# A nanobody interface on a Bacillaceae tRNA methyltransferase

## The target and its site

The target is a protein from the Bacillaceae annotated as a tRNA methyltransferase, and the sequence used may represent a single domain.

Target sequence: MNLIKSVINNKINNITADELMKYAQQYSISLTNNEAVNIAGVLKGKKYDVFNDSERSVIIREISKIAGVKTAKEVNRLFLNLTRFG

The site is helical and draws on three stretches of the target: Leu3 to Lys11, Lys22 to Tyr27, and Arg77 to Phe85. Each mixes hydrophobic and polar side chains. The binder is a nanobody of 117 residues, numbered sequentially like the target rather than by an antibody scheme.

Starting design: EVQLVESGGGLVQTGGSLRLSCTASGSNSNIVWQGWYRQVPGTQYELVAGILFGVILIYEDSVKGRFTISRDNAKNTLYLQMNSLKPEDTGMYYCAGRDVDKPGQSWGQGTQVTVSS

The predicted pose of the binder on its target:
């Protein structure tokens, strides 16, 4: 269980714009290339814990600022599913 | 509802190989996690290997280099190739999956792996 959580957090904190576009397409999340670049930049080098409610809310708020409320809700649905690992 | 059916377990000598299969049936689709777990009697389930988001491979440390997880999307089948088996690998092996839109993890019924010395 903790191994999966660690992998998820590491992926989120090191995610590239190309990976963001791939996951958005895979999970039907609305995202443009420019938005993906900006989101990756905000996440890079941070140590967010997606499993922490407060830290997850910070991430979702940043995504909403960059890509809008619809995209932020779609991402949050995926994140909430991931929290069921732990 | 997704149903998972494991196969490929059996008795094998130390150093041998087995390939486990897990076939999914039923409706499907936005799978975020597929994994193999094992349980030795008297213990909790432990993760053996998994695929996150269809692309990120995760292995428990004791199986790295010996086990390989893979998937055939056309057959809806998850595989675990187990090489260089050790008596410590003995246990009941279960496949499991999570869909992004559903609240729980689906589990198969398990397949026994027994590694003799």

All structures and effects on binding described here come from computation, and none has been measured. Each variant is built on and compared with the template, the best design up to that point.

## CDR2 and the flank of CDR3

The first variant is F53Y + Y59D. In CDR2, Phe53 lies against target Tyr23, Tyr27, Leu78 and Leu82, with its backbone hydrogen-bonded to target Gln26, while Tyr59 only grazes target Leu3. The pair ranks far lower and yields no reliable binding pose. A hydroxyl may be unwelcome among those hydrophobic neighbours, but the two mutations cannot be separated here.

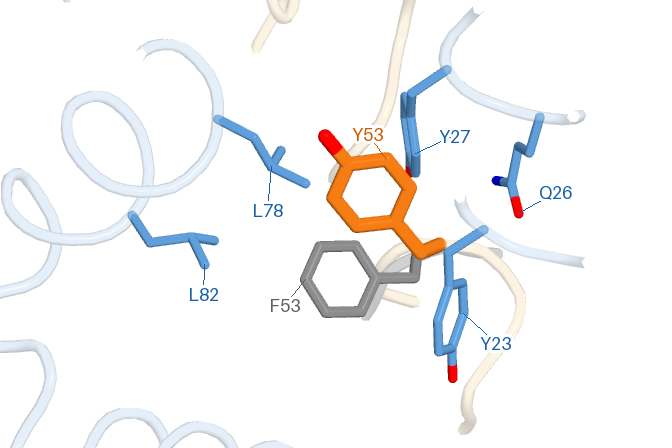
F53Y overlaid on the template's pose near target Tyr23, Tyr27, Leu78 and Leu82, with the old side chain gray, the new one orange and target residues blue. These views use one predicted model apiece and draw its polar contacts as dashes; the description keeps to bonds found in a majority of the models.

Q105D alters a CDR3 glutamine that just brushes target Phe85. This variant also ranks far lower, and its position on the target is uncertain. So marginal a contact does not explain so large a fall.

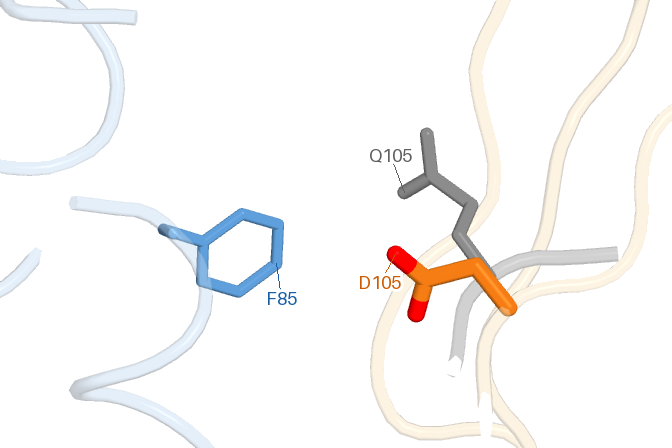
Q105D overlaid on the template's pose, beside target Phe85.

V55D replaces a CDR2 valine in faint contact with target Lys22 and Tyr23. It ranks far higher and becomes the template. Asp55 forms a salt bridge to that lysine and both hydrogen-bonds to and rests against the tyrosine, although binder Lys102 loses a backbone bond to target Arg84. The carboxylate probably succeeds by engaging polar groups that valine leaves unused.

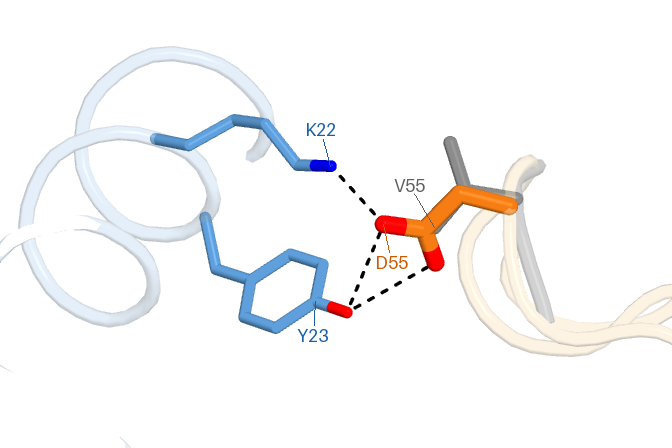
V55D with target Lys22 and Tyr23.

F53Y is next made alone, where the template's Phe53 touches target Tyr23, Tyr27 and Leu82 and bonds to Gln26. The result ranks far lower. Tyr53 keeps the nonpolar contacts but loses the Gln26 bond, and the backbones of binder Val100 and Lys102 release target Asn81. The added hydroxyl plausibly fits poorly in this hydrophobic setting and shifts the binder.

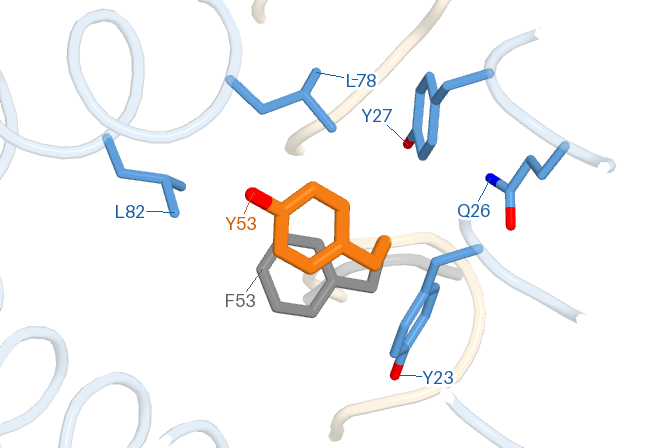
F53Y among target Tyr23, Gln26, Tyr27, Leu78 and Leu82.

D55W puts an indole in place of the carboxylate that pairs with target Lys22 and Tyr23. The variant ranks far lower. Trp55 leans on both residues but makes neither polar bond, and binder Lys102 loses its bond to target Asn81. Extra surface seems a poor substitute for complementary charge.

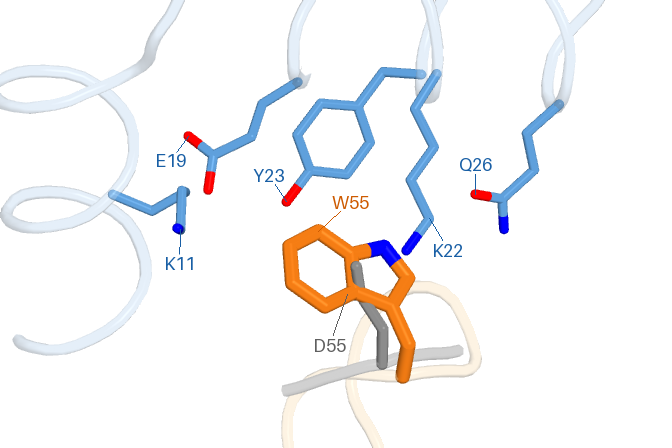
D55W near target Glu19, Lys22 and Tyr23.

D55Y exchanges the same aspartate, with its salt bridge and hydrogen bond, for tyrosine. It too ranks far lower. Tyr55 hydrogen-bonds to target Glu19 and Tyr23 and touches Lys22, but the salt bridge is gone, as is the link from binder Lys102 to target Asn81. Among the residues tried at this position, negative charge appears to be what counts.

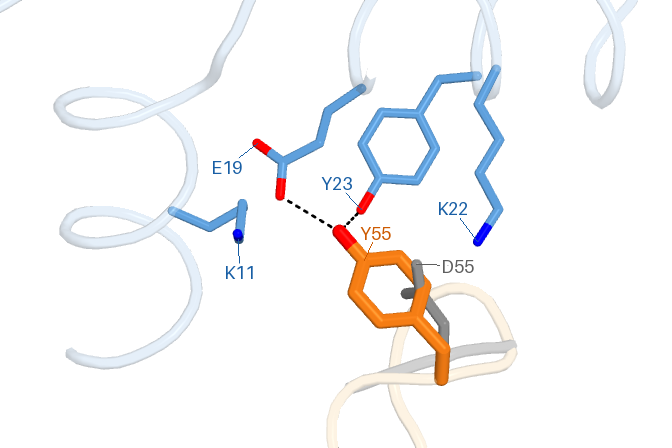
D55Y near target Glu19, Lys22 and Tyr23.

## The surface around target Tyr27 and Leu78

V100F enlarges a CDR3 valine that contacts target Tyr27 and Leu78 and bonds through its backbone to Asn81. The ranking is essentially unchanged, so the template stays. Phe100 additionally reaches target Arg77, and binder Val32 meets target Leu78, but the Asn81 bond disappears. Gains and losses may roughly cancel.

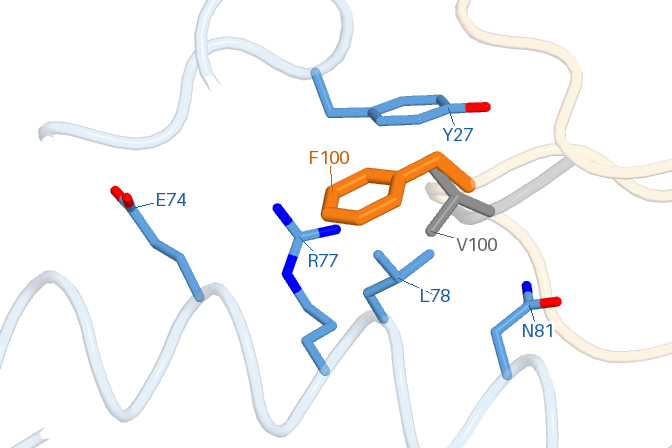
V100F near target Tyr27, Arg77, Leu78 and Asn81.

V100L + G104L changes that same valine together with a glycine at the fringe of target Arg84. This combination ranks higher and is carried forward. Leu100 touches target Tyr27, Arg77 and Leu78, whereas Leu104 finds no lasting partner. Hydrogen bonds from binder residues 100 and 102 to target Asn81, and from binder Arg98 to target Arg84, are lost. Leucine may fill the surface at position 100 better, but an effect of Leu104 on loop shape is also possible.

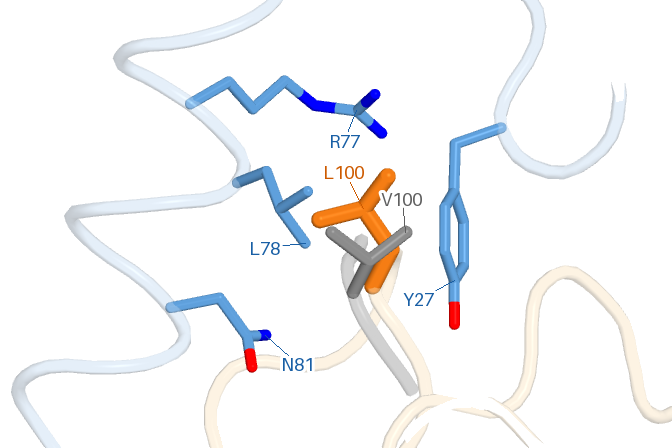
V100L near target Tyr27, Arg77, Leu78 and Asn81.

I58D + L100S makes two hydrophobic positions polar: Ile58, which sits against target Leu3, Ile4 and Val7, and Leu100, against target Tyr27, Arg77 and Leu78. The variant ranks far lower, with no dependable pose. Burying a carboxylate and removing leucine's bulk could both be costly, though their shares are unknown.

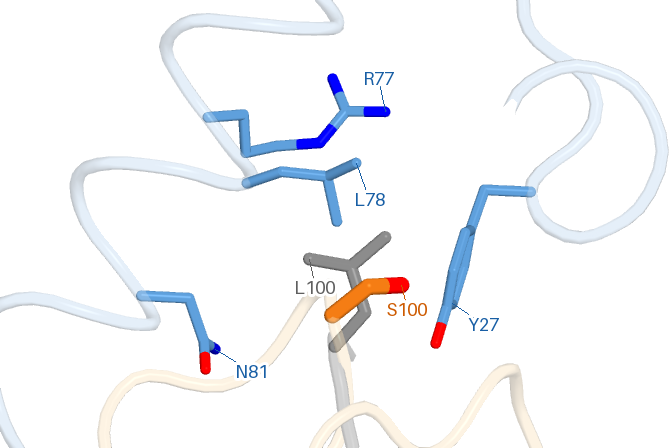
L100S with target Tyr27, Arg77, Leu78 and Asn81.

N30R lengthens a CDR1 residue that touches target Tyr27. It ranks about level with the template and is not kept. Arg30 retains the contact and adds a hydrogen bond to the tyrosine's backbone, while binder Lys102 bonds to target Arg84. The new positive charge lies near target Arg77, however, and repulsion may offset these gains.

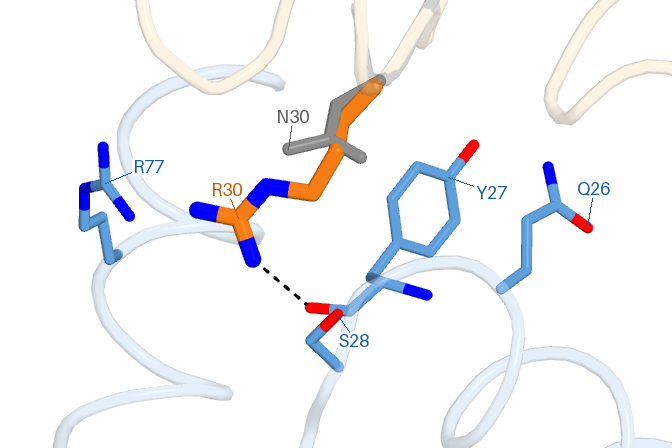
N30R near target Gln26, Tyr27, Ser28 and Arg77.

F53I removes the ring that lies against target Tyr23, Tyr27 and Leu82, at the residue bonded to Gln26. The mutant ranks far lower. Ile53 reaches the same hydrophobic partners but lacks the Gln26 bond. Binder Val32 gains contacts with target Leu78, Asn81 and Leu82, while binder Trp33, Arg98 and Asp99 part from target Ile4, Phe85 and Asn81, respectively. Hydrophobicity alone seems insufficient, and the phenyl shape may determine how the binder sits.

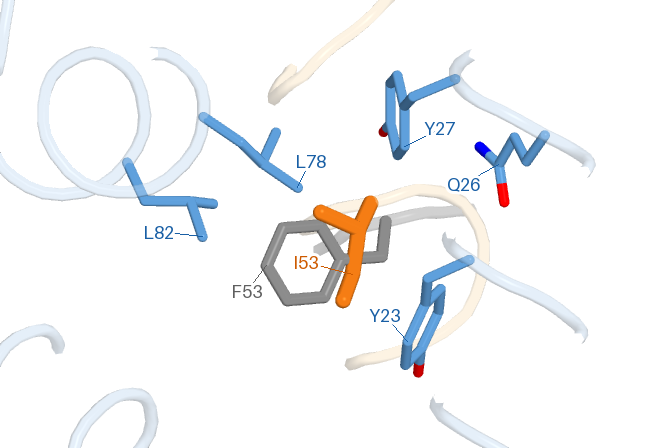
F53I among target Tyr23, Gln26, Tyr27, Leu78 and Leu82.

I31V trims a CDR1 residue whose backbone hydrogen-bonds to target Tyr27. The variant ranks neither appreciably higher nor lower and is not retained. Val31 preserves the bond, as expected for a contact that does not use the side chain.

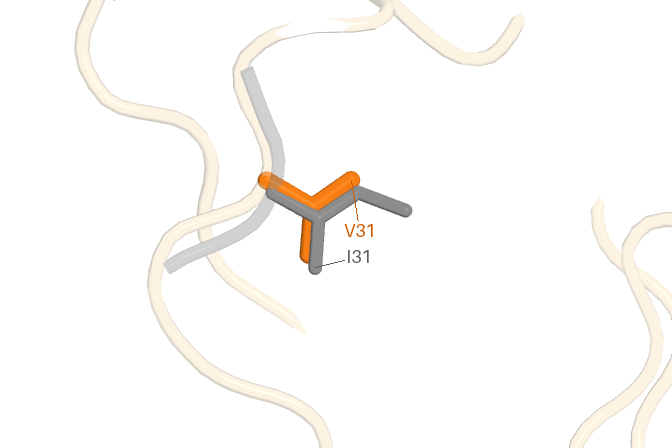
I31V, with no target residue close enough to be drawn.

## The face bearing target Arg77 to Phe85

R98K + D99Q alters adjacent CDR3 residues. Arg98 rests against target Arg84 and Phe85, despite sharing the former's charge, and the Asp99 backbone bonds to target Asn81. Together the mutations rank far lower. Lys98 turns to the backbones of target Asn81 and Arg84, leaving Phe85 to binder Gln105, and Gln99 holds no steady contact. Binder Leu100 and Pro103 also lose contact with target Arg77 and Arg84, respectively. The loop seems to rearrange, through either mutation or both.

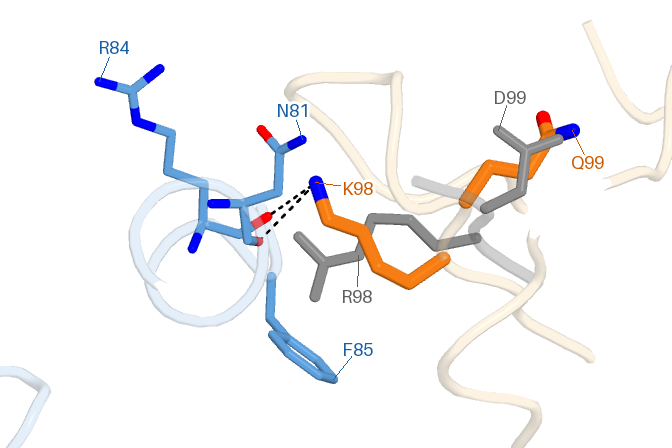
R98K and D99Q near target Asn81, Arg84 and Phe85.

I31G + R98K again replaces the arginine beside target Arg84 and Phe85, now with a change to the residue bonded to target Tyr27. This pair likewise ranks far lower. Gly31 keeps its backbone bond, and Lys98 touches target Phe85 and bonds to Asn81. Despite some new contacts elsewhere, binder Asp99 loses target Asn81, and binder Leu100 loses target Tyr27 and Arg77. Lysine is common to both pairs, suggesting that arginine's flat guanidinium helps seat CDR3, but R98K is never tested alone and glycine could loosen CDR1.

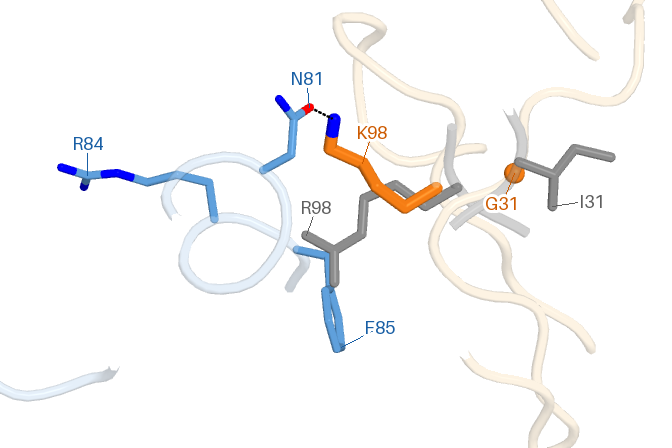
R98K and I31G, with target Asn81, Arg84 and Phe85.

W33V shrinks the CDR1 tryptophan that spans target Ile4 and Phe85. The design ranks far lower. Val33 reaches only Phe85, and added contacts from binder Val32, Phe53 and Arg98 do not compensate. A large ring is probably needed to bridge these two parts of the target.

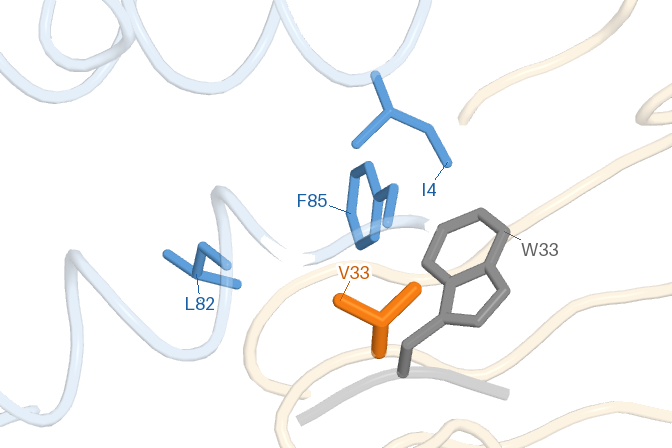
W33V near target Ile4, Leu82 and Phe85.

D99H changes the aspartate whose backbone bonds to target Asn81. The ranking barely moves, and the template stands. His99 makes the same bond, which suggests that the negative charge is dispensable provided the backbone stays in place.

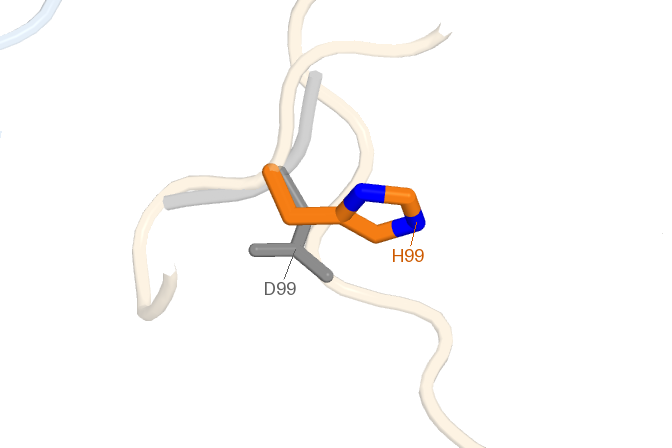
D99H, with no target residue near enough to appear.

F53W + D101T enlarges the ring beside target Tyr23, Gln26, Tyr27 and Leu82 and removes the aspartate paired with target Arg77. The variant ranks far lower. Trp53 keeps the old contacts and extends to target Lys11 and Ile12, but Thr101 has no stable partner, and binder Leu100 leaves target Tyr27. The lost salt bridge, crowding by the indole, or both could be responsible.

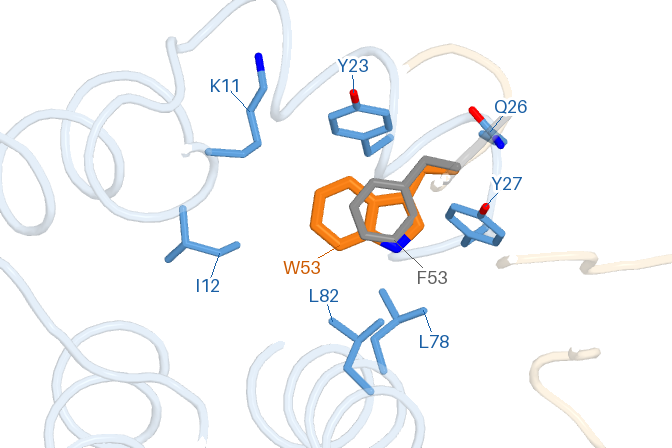
F53W near target Lys11, Ile12, Tyr23, Tyr27 and Leu82.

Q105D is now made on the template carrying Asp55, Leu100 and Leu104, where Gln105 still only skims target Phe85. Here it ranks higher and is adopted. Asp105 forms a salt bridge with target Arg84, to which binder Arg98 and Lys102 also gain hydrogen bonds involving the backbone. Since the same mutation ranks far lower in the starting design, its benefit evidently depends on context. The intervening mutations may position CDR3 so that the charges can meet.

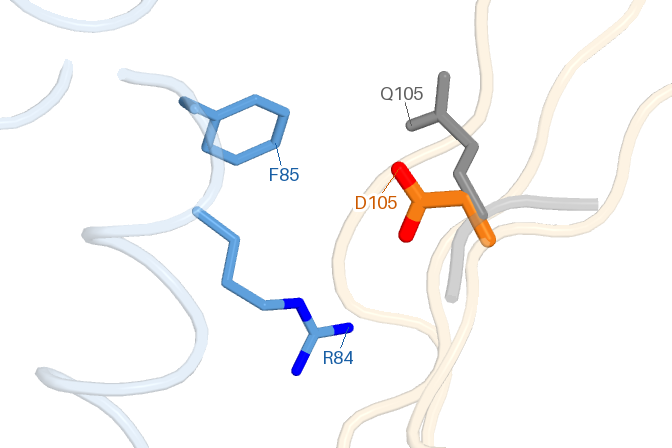
Q105D with target Arg84 and Phe85.

L100W enlarges the leucine that touches target Tyr27, Arg77, Leu78 and Asn81. It ranks lower and is set aside. Trp100 contacts the first three and bonds to Asn81 through its backbone, but binder Asp101 loses its salt bridge to target Arg77. Phenylalanine is tolerated here in an earlier template, so the still larger indole may be enough to disturb the neighbouring charge pair.

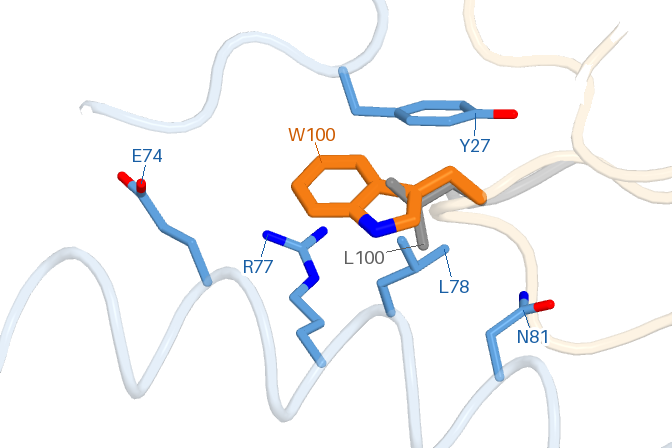
L100W near target Tyr27, Glu74, Arg77, Leu78 and Asn81.

## What the target asks of a binder

The best design carries V55D + V100L + G104L + Q105D. It ranks far higher than the starting design, and its interface is predicted with confidence.

Final design: EVQLVESGGGLVQTGGSLRLSCTASGSNSNIVWQGWYRQVPGTQYELVAGILFGDILIYEDSVKGRFTISRDNAKNTLYLQMNSLKPEDTGMYYCAGRDLDKPLDSWGQGTQVTVSS

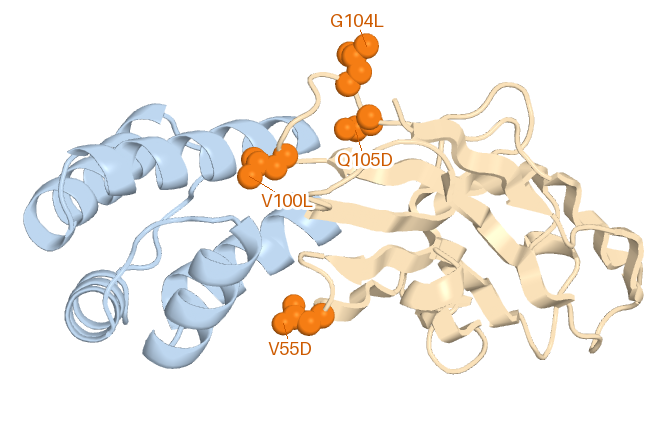
The final complex, with the target pale blue, the binder pale orange and side chains that differ from the start as orange spheres.

The predictions favor a well-fitted hydrophobic core. Binder position 53 prefers phenylalanine against target Tyr23, Tyr27 and Leu82, and position 33 prefers tryptophan across target Ile4 and Phe85. Position 100 suits a medium-sized hydrophobic residue, with leucine adopted alongside Leu104. Binder Leu47, Leu52 and Ile58 cover the target's N-terminal hydrophobic patch, although none is tested individually.

Around this core, the predictions favor acidic residues facing the target's basic ones: Asp55 at target Lys22, Asp101 at target Arg77 and, in a suitable background, Asp105 at target Arg84. Evidence for Asp101 is indirect, as it is for retaining binder Arg98. Binder positions 31 and 99 bond through the backbone and accept valine and histidine, respectively, without gain.

The changes to avoid are tyrosine or isoleucine at binder position 53, large aromatics at 55, a small side chain at 33, tryptophan at 100, and polar residues at 58 and 100 together. Added contacts alone do not reliably improve predicted binding, particularly when they come at the expense of a salt bridge.